Student: One residue stands out on this target: a lysine near the end of the chain, a positive charge set among greasy neighbours. The target is the dihydropyrimidine dehydrogenase [NADP(+)]-like protein from Euteleostomi, perhaps a single domain of it, and the binder is a 63-residue minibinder. Here are the sequences.
Target: MGIPQIRNPELPPANEMPEIYHAPIALIGCGPASISCGSFLARLGYDNITIFEKQMWIGGLSTAEIPQFRLPYEVVKFEIDLMKDLGVKVICEKGLGVDGMTLTSLKEEGFKAVFIGI
Starting binder: SEEEEERLLEPLLQMAVYFFLRFGGSFKNITIVFFDDGDGDRVLDSEEIARAAREYLRRNRRQ

Co-folded model of the target and the binder:
């Protein structure tokens, strides 16, 4: 088991951070770029990060209850679990072009930045 | 604002440049969108990120 990633302990408490660190940040697609970006920002103290993933894969699809050869999946799951421990949220079945989500709608919802890494 | 760009946009760009340099052949389509109330929105597409990466390499080239 690797060393868990944690929020930088030298940072001020969350309620003492500048407001930009609480601004919503959207990461589109749950691939390697978004996972790395989310983990990096969370370690810097950003605490309002959401990954939007179009597929159901990460949400424990019904077919995911079937045992399978797990080496690549377990590596990805381990990275996602570490990211979630840092406070990054993952929402499946969401993404640009799904249920009316656009860059404009994200701006209107108050998102400060969108990272598209697909 | 400039402070918000330095705190959030710059780290996002640094992450994108890192990916471009480490995985260029596999991760060429990163886009960053930054929403700013007073200064207009910023969009940094893959060409902008590649340009930033080349500038980083130029600044860090050994003589």
């Amino acid at each position: 088991m690797g060393i868990p990633q944690i929020r930088n302990p030298e940072l001020p408490p969350a309620n003492e951070m500048p407001e930009i660190y609480h601004a919503p940040i959207a990461l589109i697609g749950c691939g390697p770029a978004s996972i790395s970006c989310g983990s990096f920002l969370a370690r810097l103290g950003y605490d309002n990060i959401t990954i939007f993933e179009k597929q159901m894969w990460i949400g424990g699809l019904s077919t995911a209850e079937i045992p399978q050869f797990r080496l690549p999946y377990e590596v990805v799951k381990f990275e996602i679990d570490l990211m979630k421990d840092l406070g990054v949220k993952v929402i499946c079945e969401k993404g640009l072009g799904v249920d009316g989500m656009t860059l404009t709608s994200l701006k209107e919802e108050g998102f400060k930045a969108v990272f598209i890494g697909i | 604002s400039e402070e918000e760009e330095e705190r959030l946009l710059e780290p996002l760009l640094q992450m994108a440049v890192y990916f471009f340099l480490r995985f260029g052949g596999s991760f060429k389509n990163i886009t960053i969108v930054f929403f700013d109330d007073g200064d207009g929105d910023r969009v940094l597409d893959s060409e902008e990120i590649a340009r930033a990466a080349r500038e980083y390499l130029r600044r860090n080239r050994r003589q």

Tutor: That is the target's Lys112. In the starting model, the binder's Glu4 forms a salt bridge with it, while Leu8, Phe34 and Phe35 pack against it. Further along the binder's first helix, Pro11, Leu12, Met15 and Phe19 cover nonpolar target residues such as Leu41 and Phe40. The binder's strand pairs with the target's edge at Val114 and Ile116. Keep in mind that all of this, the structures and every effect on binding, is computed by a prediction model, not measured at the bench. The starting design is our first reference.

Student: Then take a variant with three swaps: leucine 12 to tryptophan, methionine 15 to isoleucine and phenylalanine 35 to valine. Leu12 packs on the target's Leu41 and Phe115, Met15 on its Ser36, Cys37 and Phe40. Phe35, in the loop after the strand, covers Lys107, Phe111, Lys112 and Val114 and shares backbone hydrogen bonds with Lys112.

Tutor: Predicted affinity falls sharply, so the reference stays. The model finds no trustworthy placement for any of the three new residues, so there are no contacts to compare. Valine is much smaller than phenylalanine, which may leave the site around Lys112 poorly covered, but the swaps came together.

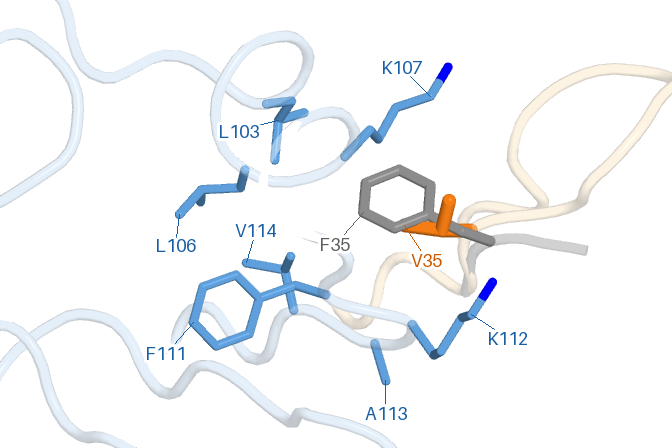
Phenylalanine 35 to valine, with the old side chain gray, the new one orange and target residues, including Lys107, Phe111 and Lys112, blue. These views use one predicted model apiece and draw its polar contacts as dashes; the text counts only contacts that most of the models share.

Student: Next, tyrosine 18 to histidine, late in the helix, and glycine 25 to isoleucine, in the following loop. Neither old residue has a steady target contact.

Tutor: Even so, this variant ranks far lower and is set aside. The new residues touch nothing either. Elsewhere, the binder's Glu4 loses its salt bridge with Lys112 and Arg7 lets go of the target's Tyr21, while Phe35 picks up Leu103 and Leu106. Lost charge pairing may contribute, though the contacts don't show how these two swaps would cause it.

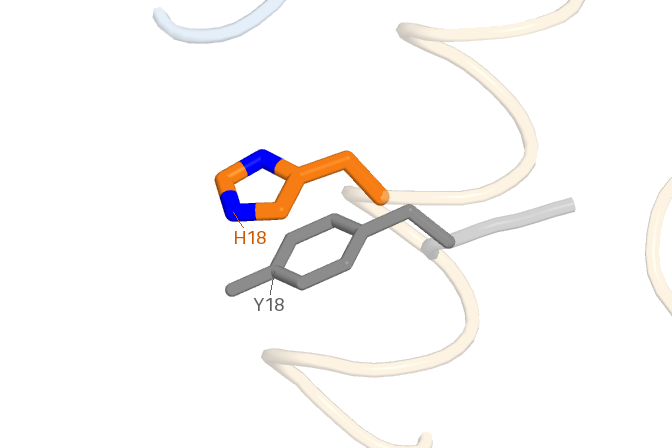
Tyrosine 18 to histidine, with no target residue close enough to be drawn.

Student: What about arginine 7 to glutamine, leucine 8 to methionine and aspartate 36 to valine? Arg7 packs on the target's Ile20 and Tyr21, hydrogen-bonds to Tyr21, and its backbone bonds to Tyr46. Leu8 packs on Ile20, Ile25, Tyr46 and Lys112. Asp36 only grazes Lys112.

Tutor: Predicted binding is much weaker, and the reference is unchanged. Met8 keeps all of Leu8's contacts, and Gln7 keeps its hydrogen bonds but loses Ile20. Val36 touches nothing steadily, and Glu4's salt bridge with Lys112 disappears. Less negative charge near that lysine is a plausible reason, but no single swap can be blamed.

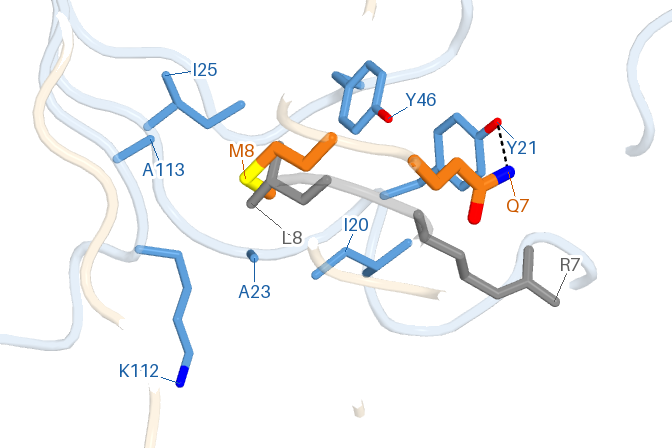
Leucine 8 to methionine and arginine 7 to glutamine, near the target's Ile20, Tyr21, Ile25, Tyr46 and Lys112.

Student: Now isoleucine 32 to phenylalanine, in the strand, where the old side chain packs on the target's Phe115, together with phenylalanine 35 to asparagine. Phe35 has the same broad contacts as before.

Tutor: This pair is predicted to be very harmful, so we keep the reference. Neither new residue gets a reliable position in the model. Asparagine is polar and smaller than phenylalanine, so it probably makes a poor cover for Phe111 and Val114, although Phe32 may share the blame.

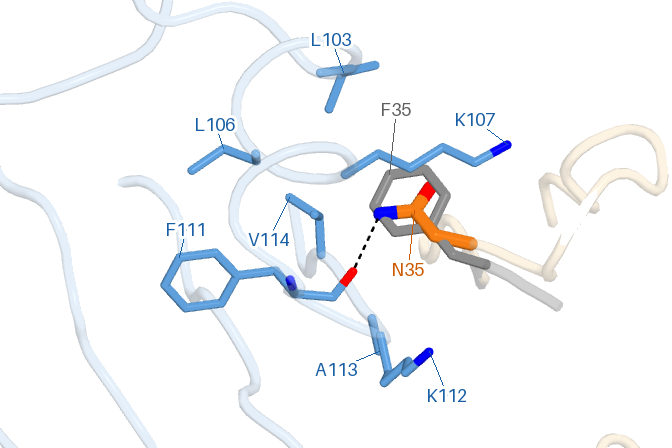
Phenylalanine 35 to asparagine, near the target's Lys107, Phe111, Lys112 and Val114.

Student: Consider leucine 8 to glutamate with valine 33 to methionine. Leu8 sits on Ile20, Ile25, Tyr46 and Lys112. Val33, in the strand, packs on the target's Leu103 and pairs backbone to backbone with Val114.

Tutor: It ranks far lower than the reference, which stands. Met33 keeps both of Val33's contacts, but Glu8 has no steady partner and the whole binder shifts. A charged side chain likely suits the nonpolar surface of Ile20 and Ile25 badly, which makes Glu8 the likelier culprit, though not a proven one.

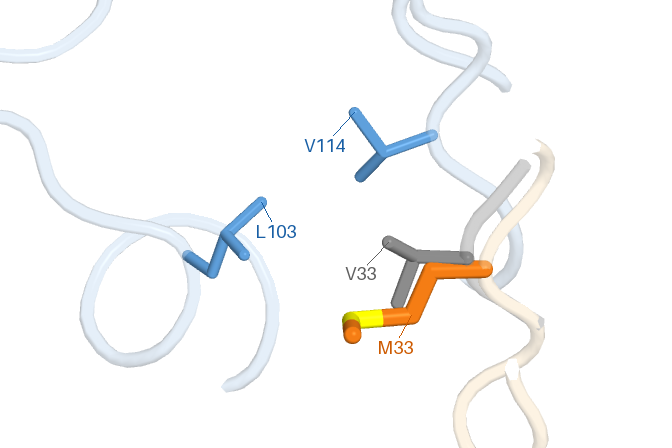
Valine 33 to methionine, near the target's Leu103 and Val114.

Student: Back to position 12: leucine 12 to phenylalanine, alongside glycine 25 to isoleucine. Leu12 packs on Leu41 and Phe115, and Gly25 touches nothing.

Tutor: Predicted affinity hardly moves, so the reference remains. Phe12 keeps both contacts and adds the target's Cys37, while Ile25 stays out of contact. Glu4 loses its salt bridge with Lys112, so gains and losses may roughly cancel.

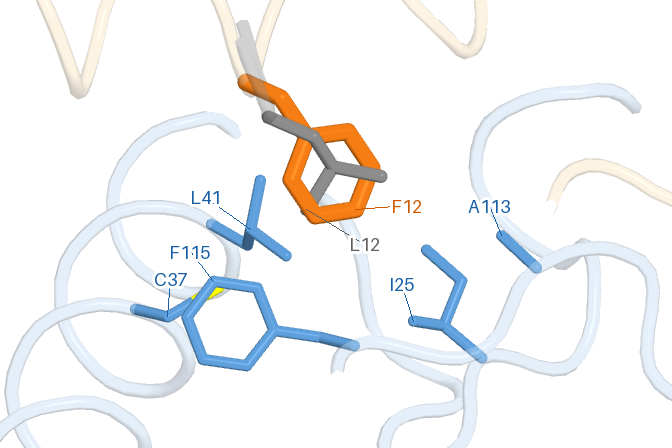
Leucine 12 to phenylalanine, near the target's Cys37, Leu41 and Phe115.

Student: And leucine 12 to alanine, with aspartate 41 to glycine? Asp41 lies in a loop and forms a salt bridge with the target's Lys107.

Tutor: The variant is expected to reduce affinity greatly, and it isn't adopted. Ala12 and Gly41 both end up without steady contacts, and the binder shifts on the target. One swap removes greasy bulk and the other removes a charge; either loss could matter, and this variant can't separate them.

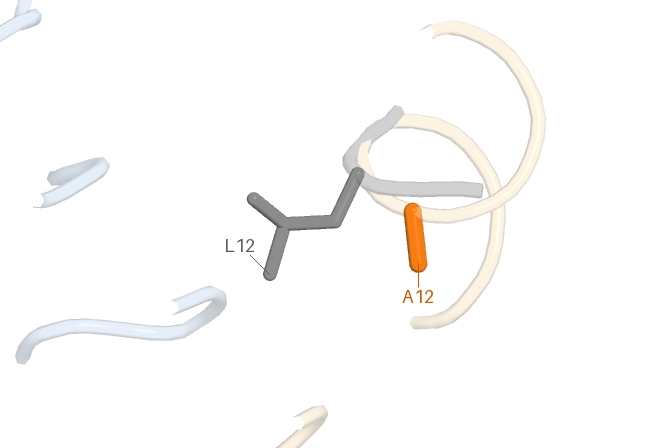
Leucine 12 to alanine, with the old binder laid onto the new pose and no target residue close enough to be drawn.

Student: Let's try arginine 7 to methionine and isoleucine 30 to leucine. Arg7 has its contacts with Ile20, Tyr21 and Tyr46, and Ile30, just before the strand, packs on Phe115.

Tutor: Predicted binding is weaker, and the reference holds. Leu30 still packs on Phe115. Met7 keeps Ile20 and the backbone bond to Tyr46 but loses Tyr21 altogether. Methionine can't replace arginine's polar bond there, which may explain the drop.

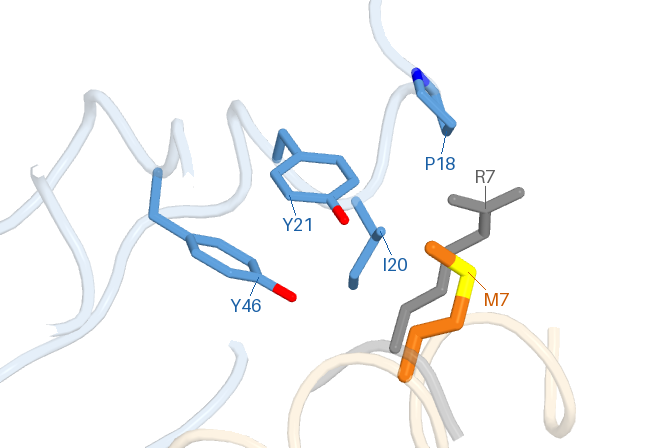
Arginine 7 to methionine, near the target's Pro18, Ile20, Tyr21 and Tyr46.

Student: Here's a triple: glutamate 3 to proline, phenylalanine 19 to leucine and aspartate 36 to serine. Glu3, at the start of the helix, has no steady contact. Phe19 packs on the target's Pro32, Ala33 and Ser36, and Asp36 grazes Lys112.

Tutor: Predicted affinity rises, and this variant becomes the new reference. Pro3 touches nothing, Leu19 keeps only Ala33, and Ser36 still grazes Lys112. Glu4 trades its salt bridge for hydrogen bonds to the backbone of the target's Glu19 and Ile20, and Glu5 now packs on Lys112. The contacts shift rather than clearly improve, so they don't really explain the gain, and none of the three swaps can claim it.

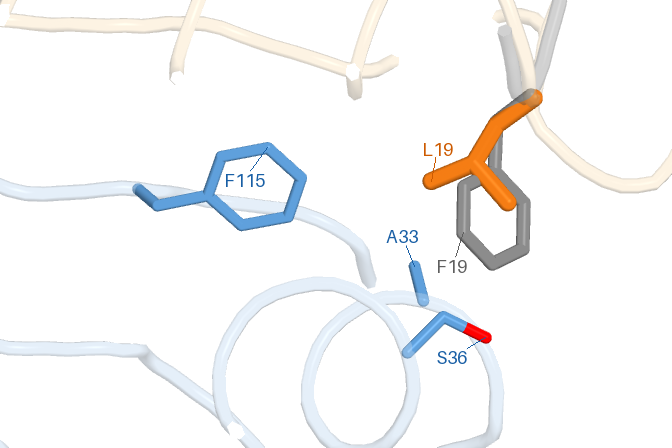
Phenylalanine 19 to leucine, with the old binder laid onto the new pose, near the target's Ala33, Ser36 and Phe115.

Student: Against that new reference, test leucine 12 to methionine and phenylalanine 27 to aspartate. Leu12 now packs on Phe115 alone, and Phe27, in a loop, packs on Pro32 and Ala33.

Tutor: The pair is predicted to be harmless but no help, so the reference stays. Met12 reaches Leu41, Ala113 and Phe115, whereas Asp27 touches nothing. Methionine's long, nonpolar side chain may make up for what is lost at 27.

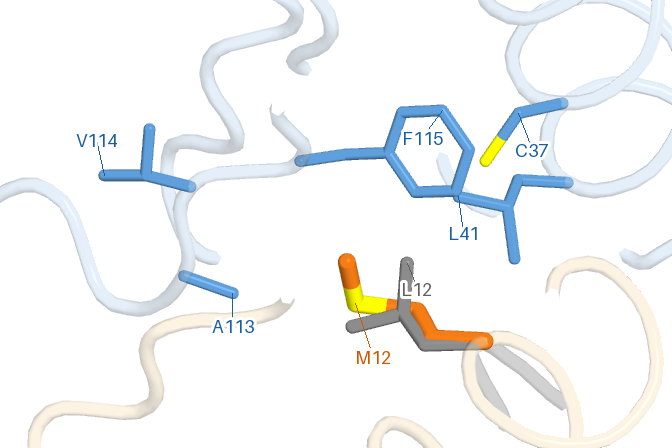
Leucine 12 to methionine, near the target's Leu41, Ala113 and Phe115.

Student: What if position 12 carries a charge? The swaps are leucine 12 to aspartate and aspartate 41 to glutamate. The old residues pack on Phe115 and pair with Lys107, respectively.

Tutor: Predicted binding becomes much weaker, and the variant is dropped. Asp12 packs on Leu44 and Tyr46 and hydrogen-bonds to Tyr46, but the binder has shifted. Glu41 is still negative, yet it loses Lys107. A charge probably fits badly where leucine met nonpolar residues, though the lost salt bridge may count too.

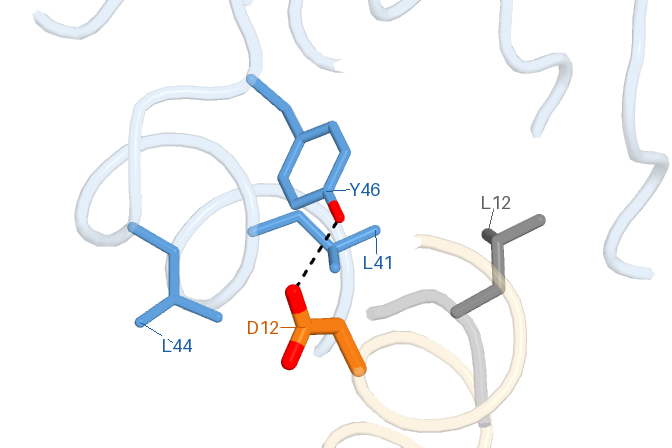
Leucine 12 to aspartate, with the old binder laid onto the new pose, near the target's Leu41, Leu44 and Tyr46.

Student: Next come proline 11 to alanine and phenylalanine 23 to lysine. Pro11 packs on the target's Phe40, Leu41 and Leu44, and Phe23, in the loop after the helix, has no steady contact.

Tutor: This one ranks higher and takes over as the reference. Ala11 merely brushes those three residues, and Lys23 touches nothing. Meanwhile Leu12 gains Leu41, Glu4 gains Pro18 and Glu5 gains Ile20, though Glu4 gives up its backbone hydrogen bonds. Alanine suits the middle of a helix better than proline does, which may help, but Lys23 could also contribute.

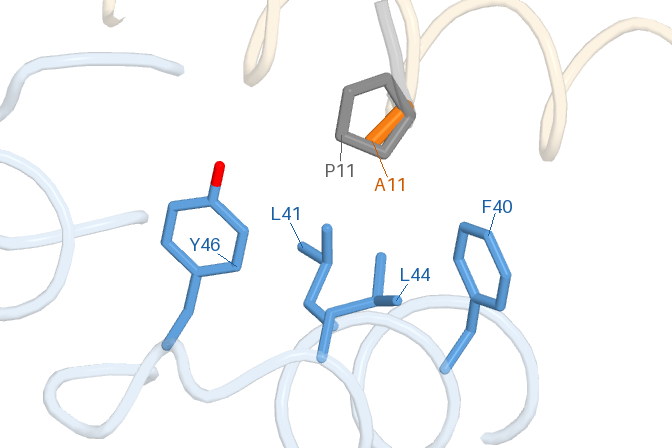
Proline 11 to alanine, near the target's Phe40, Leu41 and Leu44.

Student: With Ala11 and Lys23 in place, how about phenylalanine 27 to tyrosine and phenylalanine 35 to leucine? Phe27 packs on Pro32 and Ala33, and Phe35 still has its full set around Lys112.

Tutor: Predicted affinity falls, and the reference is kept. Tyr27 holds both contacts. Leu35 loses Val114 and one of its backbone hydrogen bonds to Lys112, and Glu5 stops packing on Ile20 and Lys112. Leucine lacks phenylalanine's broad aromatic ring, a likely handicap at 35.

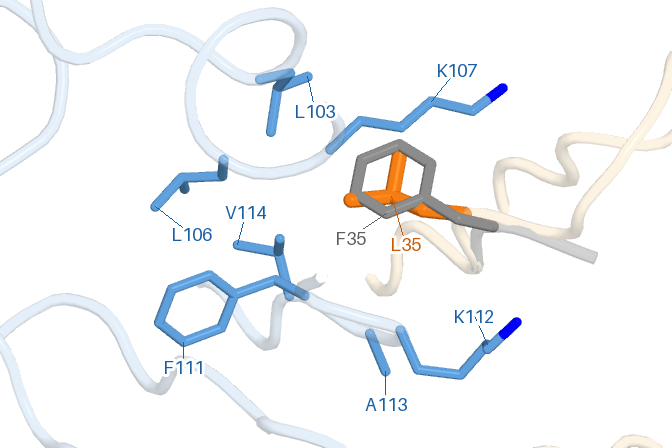
Phenylalanine 35 to leucine, near the target's Lys107, Phe111, Lys112 and Val114.

Student: Now three acidic swaps: glutamate 5 to aspartate, arginine 7 to glutamate and phenylalanine 27 to glutamate. Glu5 packs on Ile20 and Lys112 and has a salt bridge with Lys112, Arg7 now only grazes Tyr21 and Tyr46, and Phe27 is on Pro32 and Ala33.

Tutor: The variant is predicted to be harmful, so nothing is carried forward. Asp5 keeps the salt bridge but not the packing, Glu7 hydrogen-bonds to Tyr21, and Glu27 has no contact. The binder's Asp37 also loses its salt bridge with Lys112. Aspartate is shorter than glutamate, which may explain the lost packing at 5.

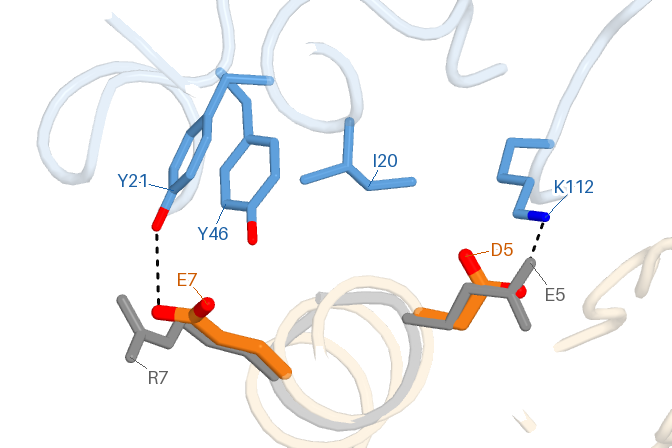
Glutamate 5 to aspartate and arginine 7 to glutamate, near the target's Ile20, Tyr21, Tyr46 and Lys112.

Student: Does it matter what accompanies leucine at 35? Pair phenylalanine 35 to leucine with phenylalanine 27 to valine, starting from the same old contacts.

Tutor: Predicted binding drops steeply, and the reference survives. Leu35 keeps its packing and adds Leu106, but loses one backbone hydrogen bond to Lys112. Val27 is too small to hold Pro32 and Ala33, perhaps. Asp27 lost those contacts too, without a clear penalty, so the contacts don't fully explain the size of this fall.

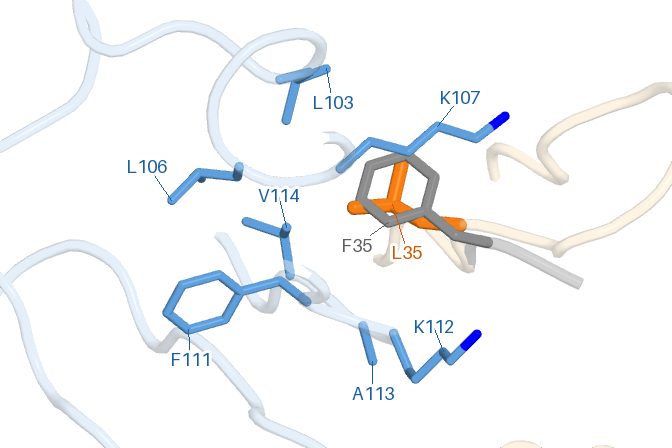
Phenylalanine 35 to leucine, alongside valine at 27, near the target's Leu106, Lys107, Phe111 and Lys112.

Student: Try glutamate 4 to arginine, glutamine 14 to arginine and leucine 19 to phenylalanine. Glu4 packs on Pro18 and Ile20, Gln14 brushes Phe40, and Leu19 packs on Ala33.

Tutor: It ranks lower, and the reference keeps its place. Arg4 stays on Pro18 and Ile20, Arg14 touches nothing steadily, and Phe19 regains Pro32 and Ser36. More contact at 19 therefore brings no overall gain. Extra positive charge may be unwelcome near Lys112, but the contacts don't settle it.

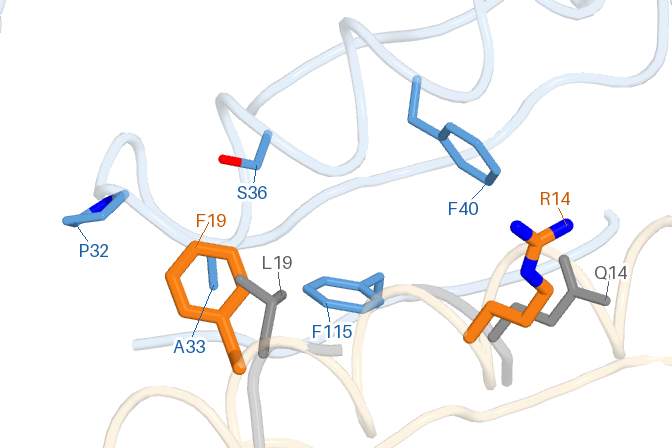
Leucine 19 to phenylalanine and glutamine 14 to arginine, near the target's Pro32, Ala33, Ser36 and Phe40.

Student: Could something bigger work at position 8? The swaps are leucine 8 to tryptophan and aspartate 37 to glutamine. Leu8 packs on Ile20, Ile25 and Tyr46, and Asp37, in a loop, has its salt bridge with Lys112.

Tutor: This is expected to reduce affinity severely, so the reference stands. Trp8 gains Ala23 and Lys112 but loses Tyr46, and the binder shifts. Gln37 has no contact, and Glu5 loses its own salt bridge with Lys112. Tryptophan may simply be too bulky, though losing Asp37's charge could matter as well.

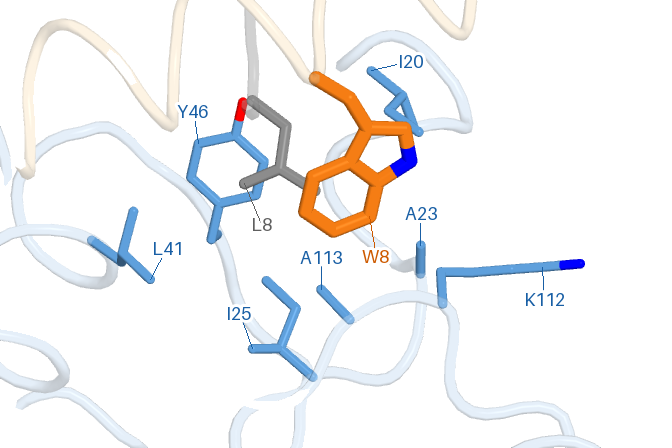
Leucine 8 to tryptophan, near the target's Ile20, Ala23, Ile25, Tyr46 and Lys112.

Student: And leucine 12 to phenylalanine again, this time with aspartate 37 to proline? Leu12 now packs on Leu41, and Asp37 pairs with Lys112.

Tutor: Predicted affinity falls, and the swaps are not kept. Phe12 covers Cys37, Leu41, Ala113 and Phe115, but Pro37 touches nothing and Glu5 loses its packing on Ile20 and Lys112. Since Phe12 was nearly neutral in the starting design, the charge lost at 37 is the likelier problem, though the background differs.

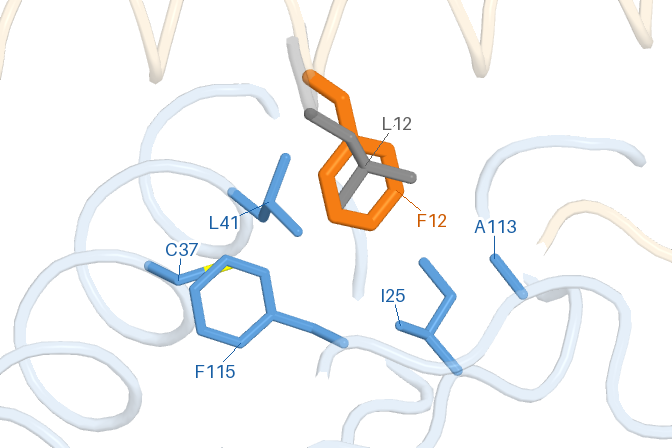
Leucine 12 to phenylalanine, alongside proline at 37, near the target's Cys37, Leu41, Ala113 and Phe115.

Student: So which design comes out on top?

Tutor: The current reference, which carries Pro3, Ala11, Leu19, Lys23 and Ser36. Its predicted binding is much stronger than the starting design's, and its modelled interface is confident.
Final binder: SEPEEERLLEALLQMAVYLFLRKGGSFKNITIVFFSDGDGDRVLDSEEIARAAREYLRRNRRQ

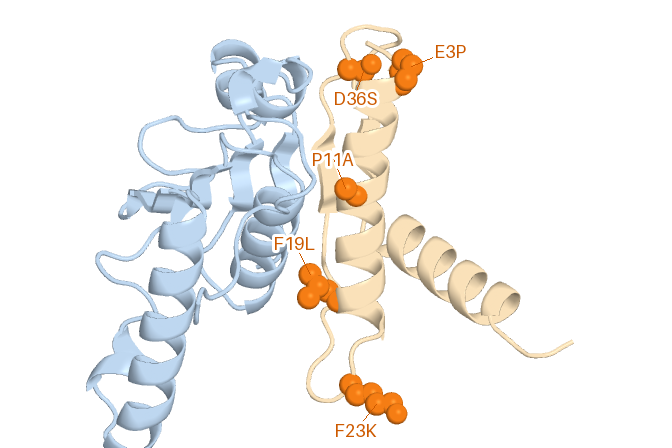
The whole final complex, with the target pale blue, the binder pale orange and the side chains that differ from the start shown as orange spheres.

Student: What does this target want from a binder, then?

Tutor: The predictions favor a nonpolar helix face, an aromatic anchor and acidic residues facing the target's lysines. At binder position 8, leucine fits Ile20, Ile25 and Tyr46; methionine, glutamate and tryptophan all came with large predicted losses, always beside other swaps. Position 12 wants a nonpolar side chain of some length: phenylalanine and methionine could each be nearly neutral, while alanine and aspartate accompanied steep falls. Keep phenylalanine at 35, over Lys107, Phe111, Lys112 and Val114, since every variant replacing it ranks lower.

For charge, keep Glu5 and Asp37 near Lys112, and Asp41 near Lys107. Variants that shorten the first or lose either aspartate's salt bridge all rank lower, though never in isolation. Keep the strand that pairs with Val114 and Ile116, too. Position 27 looks more forgiving, since aspartate there, beside Met12, cost little. Leucine at 19 and alanine at 11 belong to the favored design, but their separate effects are unknown. What to avoid is charge against the Ile20 and Leu41 surfaces, small or polar residues at 35, and anything that strips acidic partners from the two lysines.